Scientist: How does a small helical binder hold on to a surface that mixes greasy side chains with acidic groups and exposed backbone? The target is the hydrogenase assembly chaperone HypC/HupF from Gammaproteobacteria, and the minibinder has 92 residues.

Target: MCLGIPARIVSIVDADAGLALAETAGVRRQINIALLAADGRAPSALVGKWVLLHVGFAMALIDQQEADRTLALLSQIEQREWDES

Starting binder: SPPGSISARFTRVIIEQLQQHLADLRRALKEGTMSFAELRSLIMGYLAVTRKLLRLVKKLPDSAQVREFIRQIKELLRQFKELLREVDAADQ

The predicted pose of the binder on its target:
């Protein structure tokens, strides 16, 4: 099952389109936050928050501890795939 | 739109994006430009997005527009599930 990729919202690119810039492990990418804005939260309120990404969509807010745990797990899975190639 | 609810604009944008992603993944399967493992991973991700969109739209007040959105989203779910089965069959 897909675990999602943790990312921190850096800035809002286009609030009307639901687009934001997010960062994972120093790499920044544009993501869609429209699904989270539906929870009555202004897009600007998401800046600095951690989210789980599935295929470029922010699916849920998470805290730092969950982000750290998920990143560690993803790193472990990546190591296993490399070792098994 | 009501607090805690997705706007019609965001719903239409996401539906259009999902339709494009579905078409792109179908092309990738047909042309063999992406591994089966990668295809499966992406399809499962888009299924998760589509399911969440459906839940959000179902919270909206009933209307002809909302019923049409639900129909479109359910059709996307069906098509992504069908594509996953096609990937699994091709991987045999």
């Amino acid at each position: 099952m897909c675990l999602g990729i943790p990312a921190r919202i850096v800035s809002i690119v286009d609030a009307d389109a639901g687009l934001a810039l997010a960062e994972t492990a120093g790499v920044r990418r544009q993501i869609n936050i429209a699904l989270l804005a539906a929870d009555g939260r202004a897009p600007s309120a998401l800046v600095g928050k951690w989210v789980l990404l599935h295929v470029g969509f922010a699916m849920a807010l998470i805290d730092q501890q969950e982000a750290d745990r998920t990143l560690a797990l993803l790193s472990q899975i990546e190591q296993r795939e490399w070792d098994e190639s | 739109s009501p607090p805690g609810s997705i706007s019609a604009r965001f719903t239409r944008v996401i539906i259009e994006q999902l339709q494009q992603h579905l078409a792109d993944l179908r092309r990738a399967l047909k042309e063999g430009t992406m591994s089966f493992a990668e295809l499966r991973s992406l399809i499962m991700g888009y299924l998760a997005v589509t399911r969440k969109l459906l839940r959000l739209v179902k919270k909206l007040p009933d209307s002809a527009q909302v019923r049409e959105f639900i129909r479109q989203i359910k059709e996307l779910l069906r098509q992504f599930k069908e594509l996953l089965r096609e990937v699994d069959a091709a991987d045999q």

Colleague: Every structure and binding effect here is computed, not measured.

Scientist: The first binder mutant carries I6->Q, F10->I and K52->R. Originally, I6 touches target A38, F10 lies against target D16, A17, G18 and A34, and K52 against target L35 and M59.

Colleague: It ranks lower than the start. R52 adds a salt bridge to target D39, but Q6 loses its contact and I10 keeps only target A34. The lost packing probably outweighs the new charge pair.

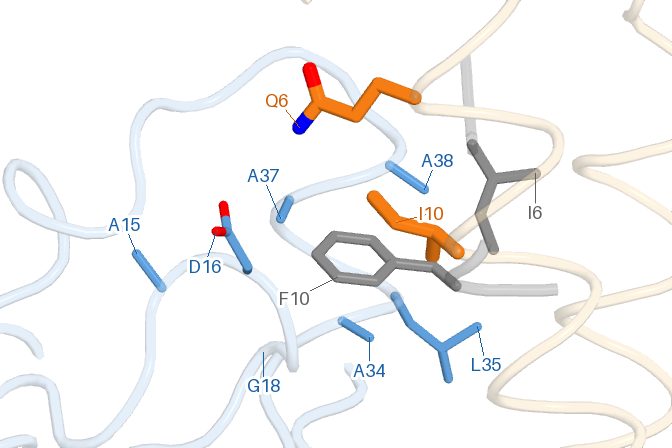
F10->I and I6->Q, old side chains gray and new ones orange, near target D16, A34 and A38 in blue. Only one of the repeated predictions is pictured each time, with dashes for its possible hydrogen bonds; a bond that most other predictions lack is treated as absent in the text.

Scientist: What about F10->Y, K30->A and G45->D? K30 has no steady partner, and G45 grazes target H54 and V55.

Colleague: This scores above the start and becomes the best design so far. Y10 keeps the ring's packing, adds target A37 and hydrogen-bonds to the target's A15 backbone. D45 hydrogen-bonds to target H54. Either new bond could contribute.

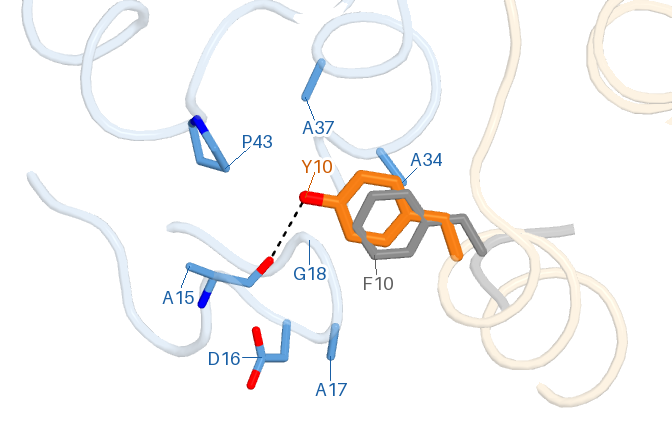
F10->Y beside target A15, A34 and A37.

Scientist: From there, take Q17->F and D45->T. Q17 hydrogen-bonds to target N32 and leans on target F57.

Colleague: The calculation strongly disfavors the pair and finds no reliable binding arrangement, plausibly because both helices give up a hydrogen bond.

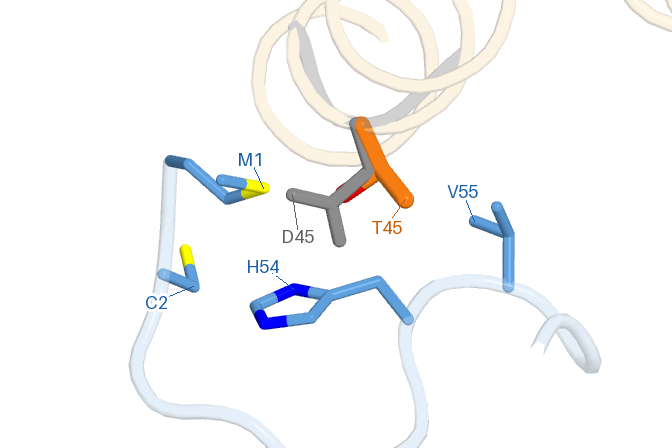
D45->T, overlaid on the earlier pose, near target H54 and V55.

Scientist: Suppose D45->R reverses the charge by target H54, with L53->F where leucine touches target L35?

Colleague: That ranks far lower. R45 trades target H54 for C2 and the L3 backbone. F53 still meets target L35, but binder I14 loses it. Both the missing histidine bond and crowding may matter.

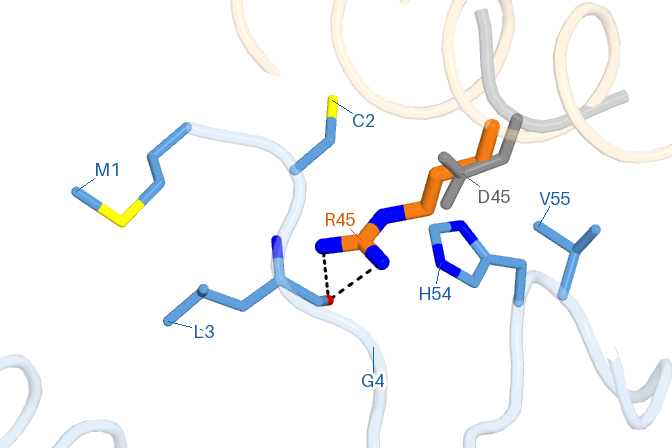
D45->R among target C2, L3, H54 and V55.

Scientist: And I14->K, Q17->I and D45->A? I14 nestles against target A34, L35 and F57.

Colleague: Together they are predicted to be very harmful, leaving the binder's placement uncertain. Likely reasons are a charge in a greasy patch and the removal of bonds to target N32 and H54.

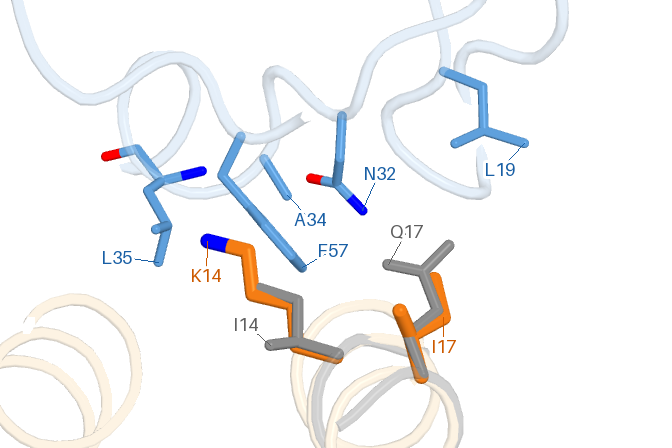
I14->K and Q17->I, overlaid on the earlier pose, near target N32, L35 and F57.

Scientist: Consider G4->Y, Y10->L and L53->G. G4 brushes target A38 and D39, Y10 bonds to target A15, and L53 meets target L35.

Colleague: The mutant scores below the best design so far. Y4 reaches target P43, but L10 retains only target A17 and A34, and G53 hardly reaches target L35. The smaller side chains probably leave gaps.

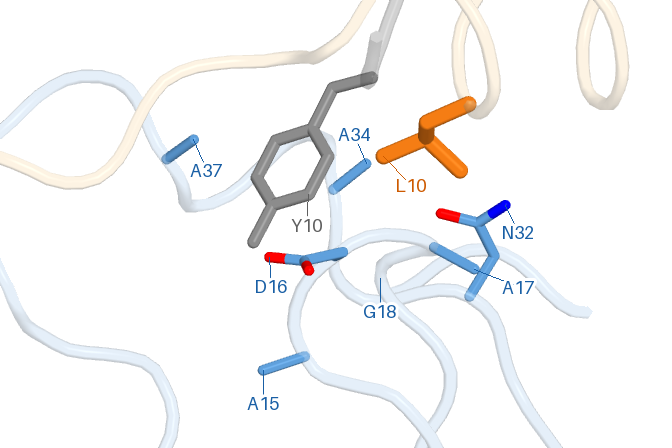
Y10->L near target A15, A17 and A34.

Scientist: How about R9->N, V49->Y and L56->I? R9 bonds to the target's D16 backbone, V49 rests on target F57 and M59, and L56 on target L35.

Colleague: It ranks much lower. N9 keeps the bond and Y49 adds target L35, but binder D45 loses target H54 and binder I14 loses target F57. The bulky tyrosine may displace its neighbors.

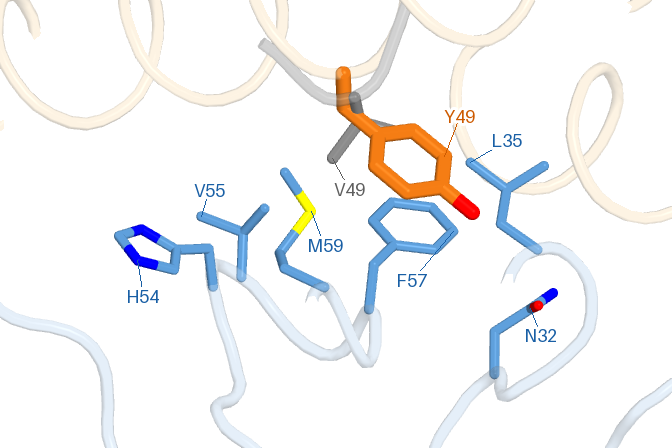
V49->Y beside target L35, F57 and M59.

Scientist: Now take I6->T, S41->A and D45->P. I6 touches target A38, S41 skims target C2, and D45 bonds to target H54.

Colleague: These are predicted to be harmless but bring no gain, so they aren't kept. T6 loses its contact, while P45 fits against target C2, H54 and V55, and binder S7 bonds to the target's A38 backbone. These contacts may offset the lost histidine bond.

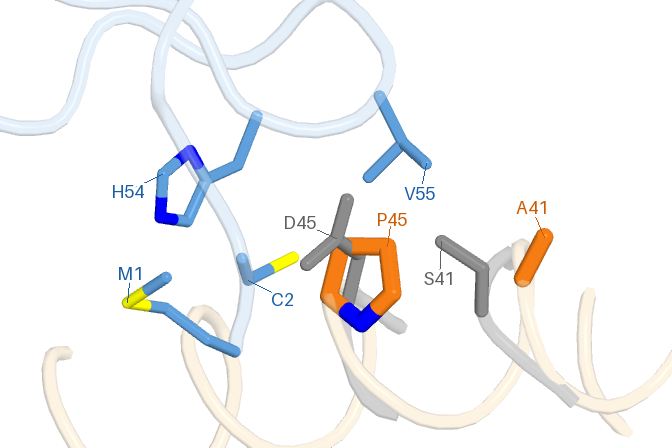
D45->P and S41->A near target C2, H54 and V55.

Scientist: What of I6->H, Y10->K and Q17->W, whose old partners include target A38, A15 and N32 respectively?

Colleague: The mutant ranks about level, and the best design so far stands. H6 hydrogen-bonds to target D16, K10 covers much of the tyrosine's patch, and W17 lies on target F57. That perhaps compensates for the lost hydrogen bonds.

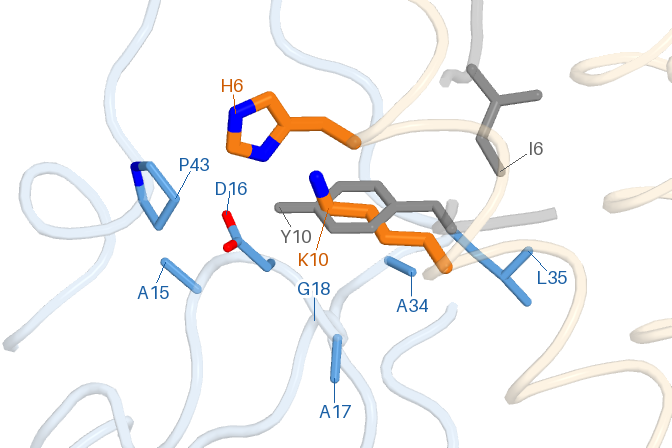
Y10->K and I6->H near target D16, A17 and A34.

Scientist: And Q17->H, V49->I and K52->W? Between them, the old residues touch target N32, L35, F57 and M59.

Colleague: They are heavily disfavored by the calculation, with no dependable complex. Extra bulk around target M59 is one possible cause.

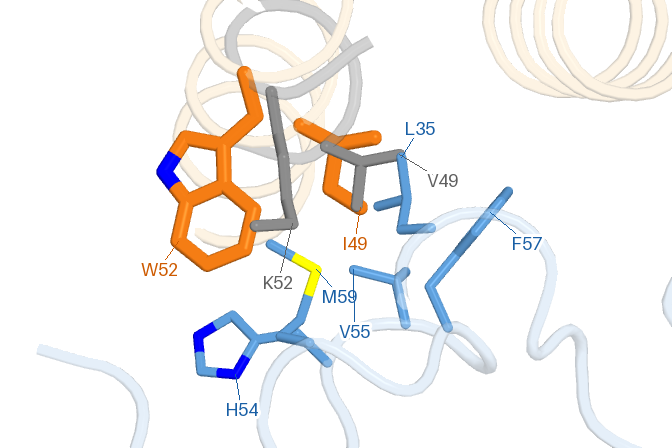
V49->I and K52->W beside target L35, F57 and M59.

Scientist: Suppose Y10->L, at the target's A15 patch, comes with V49->M and L53->M, where the old residues cover target F57, M59 and L35?

Colleague: That scores far below the best design so far. No trustworthy arrangement emerges, so contacts can't explain it, though leucine again lacks the tyrosine's reach and hydroxyl.

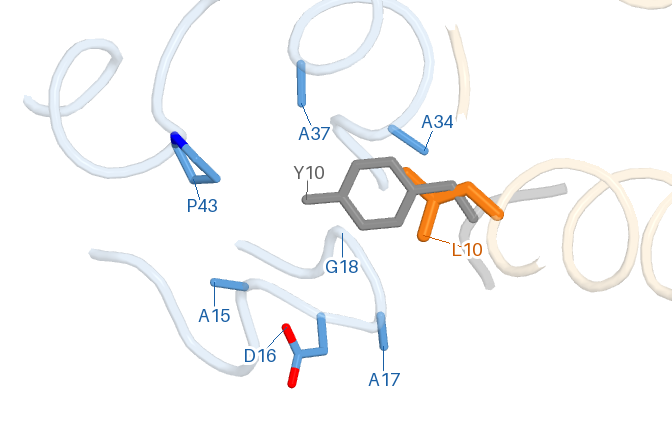
Y10->L near target A15, A34 and A37.

Scientist: Then Y10->N, Q17->Y and D45->W? The old side chains hydrogen-bond to target A15, N32 and H54 respectively.

Colleague: This mutant ranks far lower, and its docking is unresolved. Disturbing all those bonds while adding large rings at 17 and 45 may be too much.

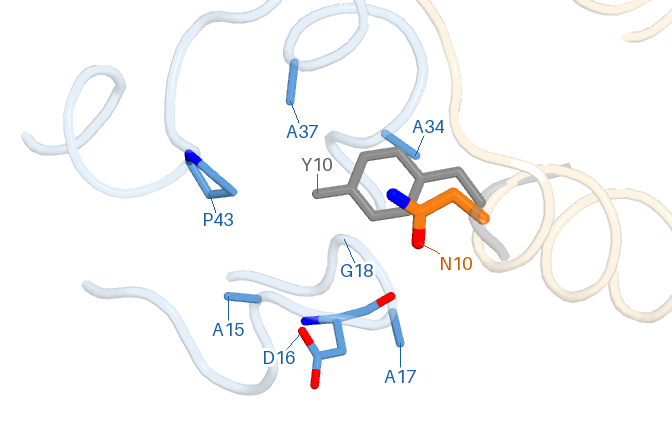
Y10->N, overlaid on the earlier pose, near target A15, G18 and A34.

Scientist: What happens with R9->Y, V13->I and V49->F? R9 contacts target D16, V13 target A17, and V49 target F57 and M59.

Colleague: The set is predicted to be very harmful, with no convincing bound structure. Every enlargement at 49 has come in a much poorer mutant, suggesting limited room, though none isolates it.

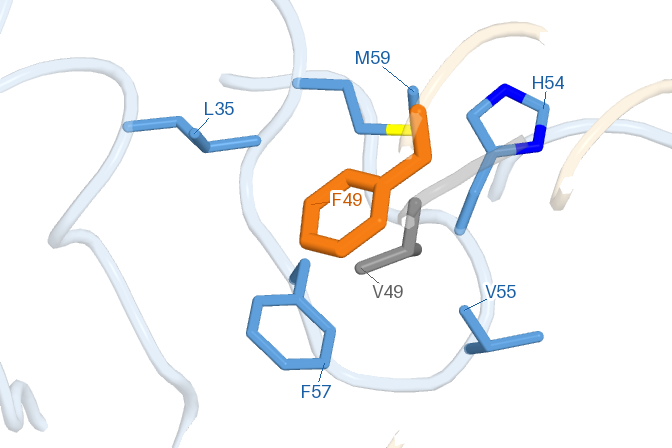
V49->F beside target F57 and M59.

Scientist: How do Y10->W and I14->M fare? Y10 spans the target's patch from A15 to G18, plus A34 and A37, while I14 touches target A34, L35 and F57.

Colleague: The calculation favors them, making this the best design so far. W10 keeps the bond to target A15 and extends to target A38 and P43. M14 keeps the isoleucine's partners, and binder L18 and H21 gain target F57. The broader ring is a plausible cause, but methionine may share the credit.

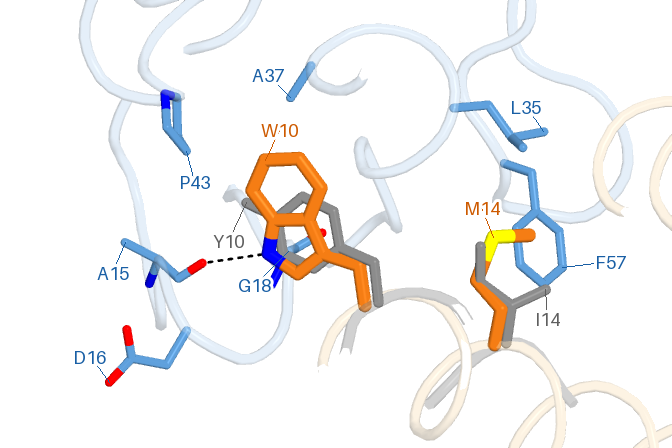
Y10->W and I14->M near target A15, L35, P43 and F57.

Scientist: On that design, consider M14->A, Y46->N and L56->A. Y46 touches target V55, and L56 target L35.

Colleague: It ranks higher, and all three replacements carry forward. A14 keeps only target F57, N46 stays on target V55, and A56 scarcely reaches target L35. Binder Q17 regains target F57, and binder H21 adds target V55. Smaller residues may let the helices settle, but the contacts don't clearly explain the gain.

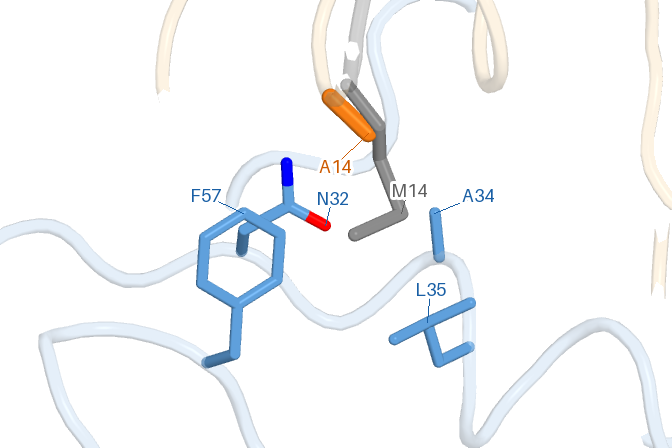
M14->A near target A34, L35 and F57.

Scientist: And R9->F, V13->G and K52->L? R9 and V13 now both touch target A17, and K52 lies along target L35 and M59.

Colleague: That scores far below the best design so far. L52 keeps the lysine's partners, but F9 and G13 hardly meet the target, and binder W10 loses target A38. Uncovering target A17 may be costly, and glycine may loosen the helix.

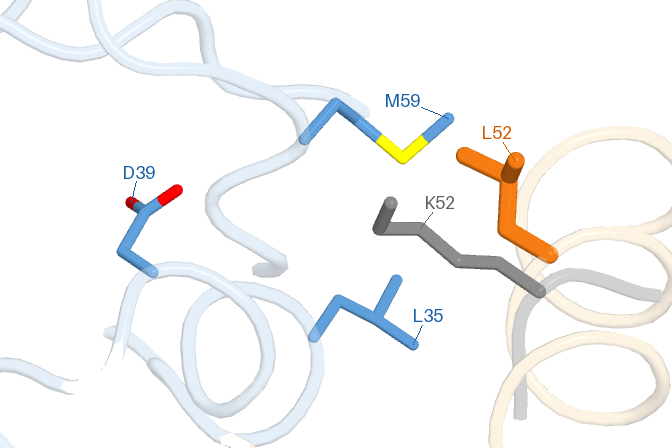
K52->L beside target L35, D39 and M59.

Scientist: Which design leads overall?

Colleague: The one carrying F10->W, I14->A, K30->A, G45->D, Y46->N and L56->A relative to the start. It ranks far higher than that design, with a confidently predicted interface.

Final binder: SPPGSISARWTRVAIEQLQQHLADLRRALAEGTMSFAELRSLIMDNLAVTRKLLRAVKKLPDSAQVREFIRQIKELLRQFKELLREVDAADQ

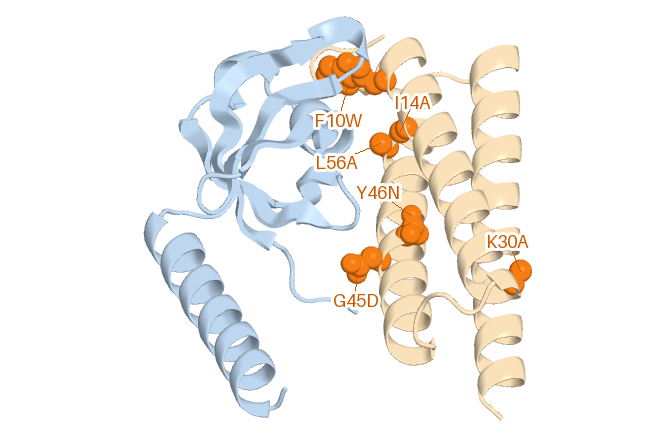
The final complex, target pale blue and binder pale orange, with side chains that differ from the start as orange spheres.

Scientist: So what does this target want from a binder?

Colleague: On the binder's first helix, the predictions favor a large aromatic hydrogen-bond donor at 10, covering the target's alanine-rich patch and bonding to its A15 and D16 backbone. Binder R9 and V13 cover target A17. Binder Q17 bonds to target N32 and joins A14, L18 and H21 around target F57.

On the second helix, they favor aspartate at 45 for target H54 and the C2 backbone, and compact valine at 49 against target F57 and M59. Binder K52 and L53 cover target L35, while smaller residues suffice at 46 and 56.

They argue against bulk at 49, charge at 14, shorter side chains at 10, glycine at helical contacts, and replacing 17 and 45 together, although each of those two tolerates a replacement in one mutant. Since every mutant combines replacements, these preferences remain inferences.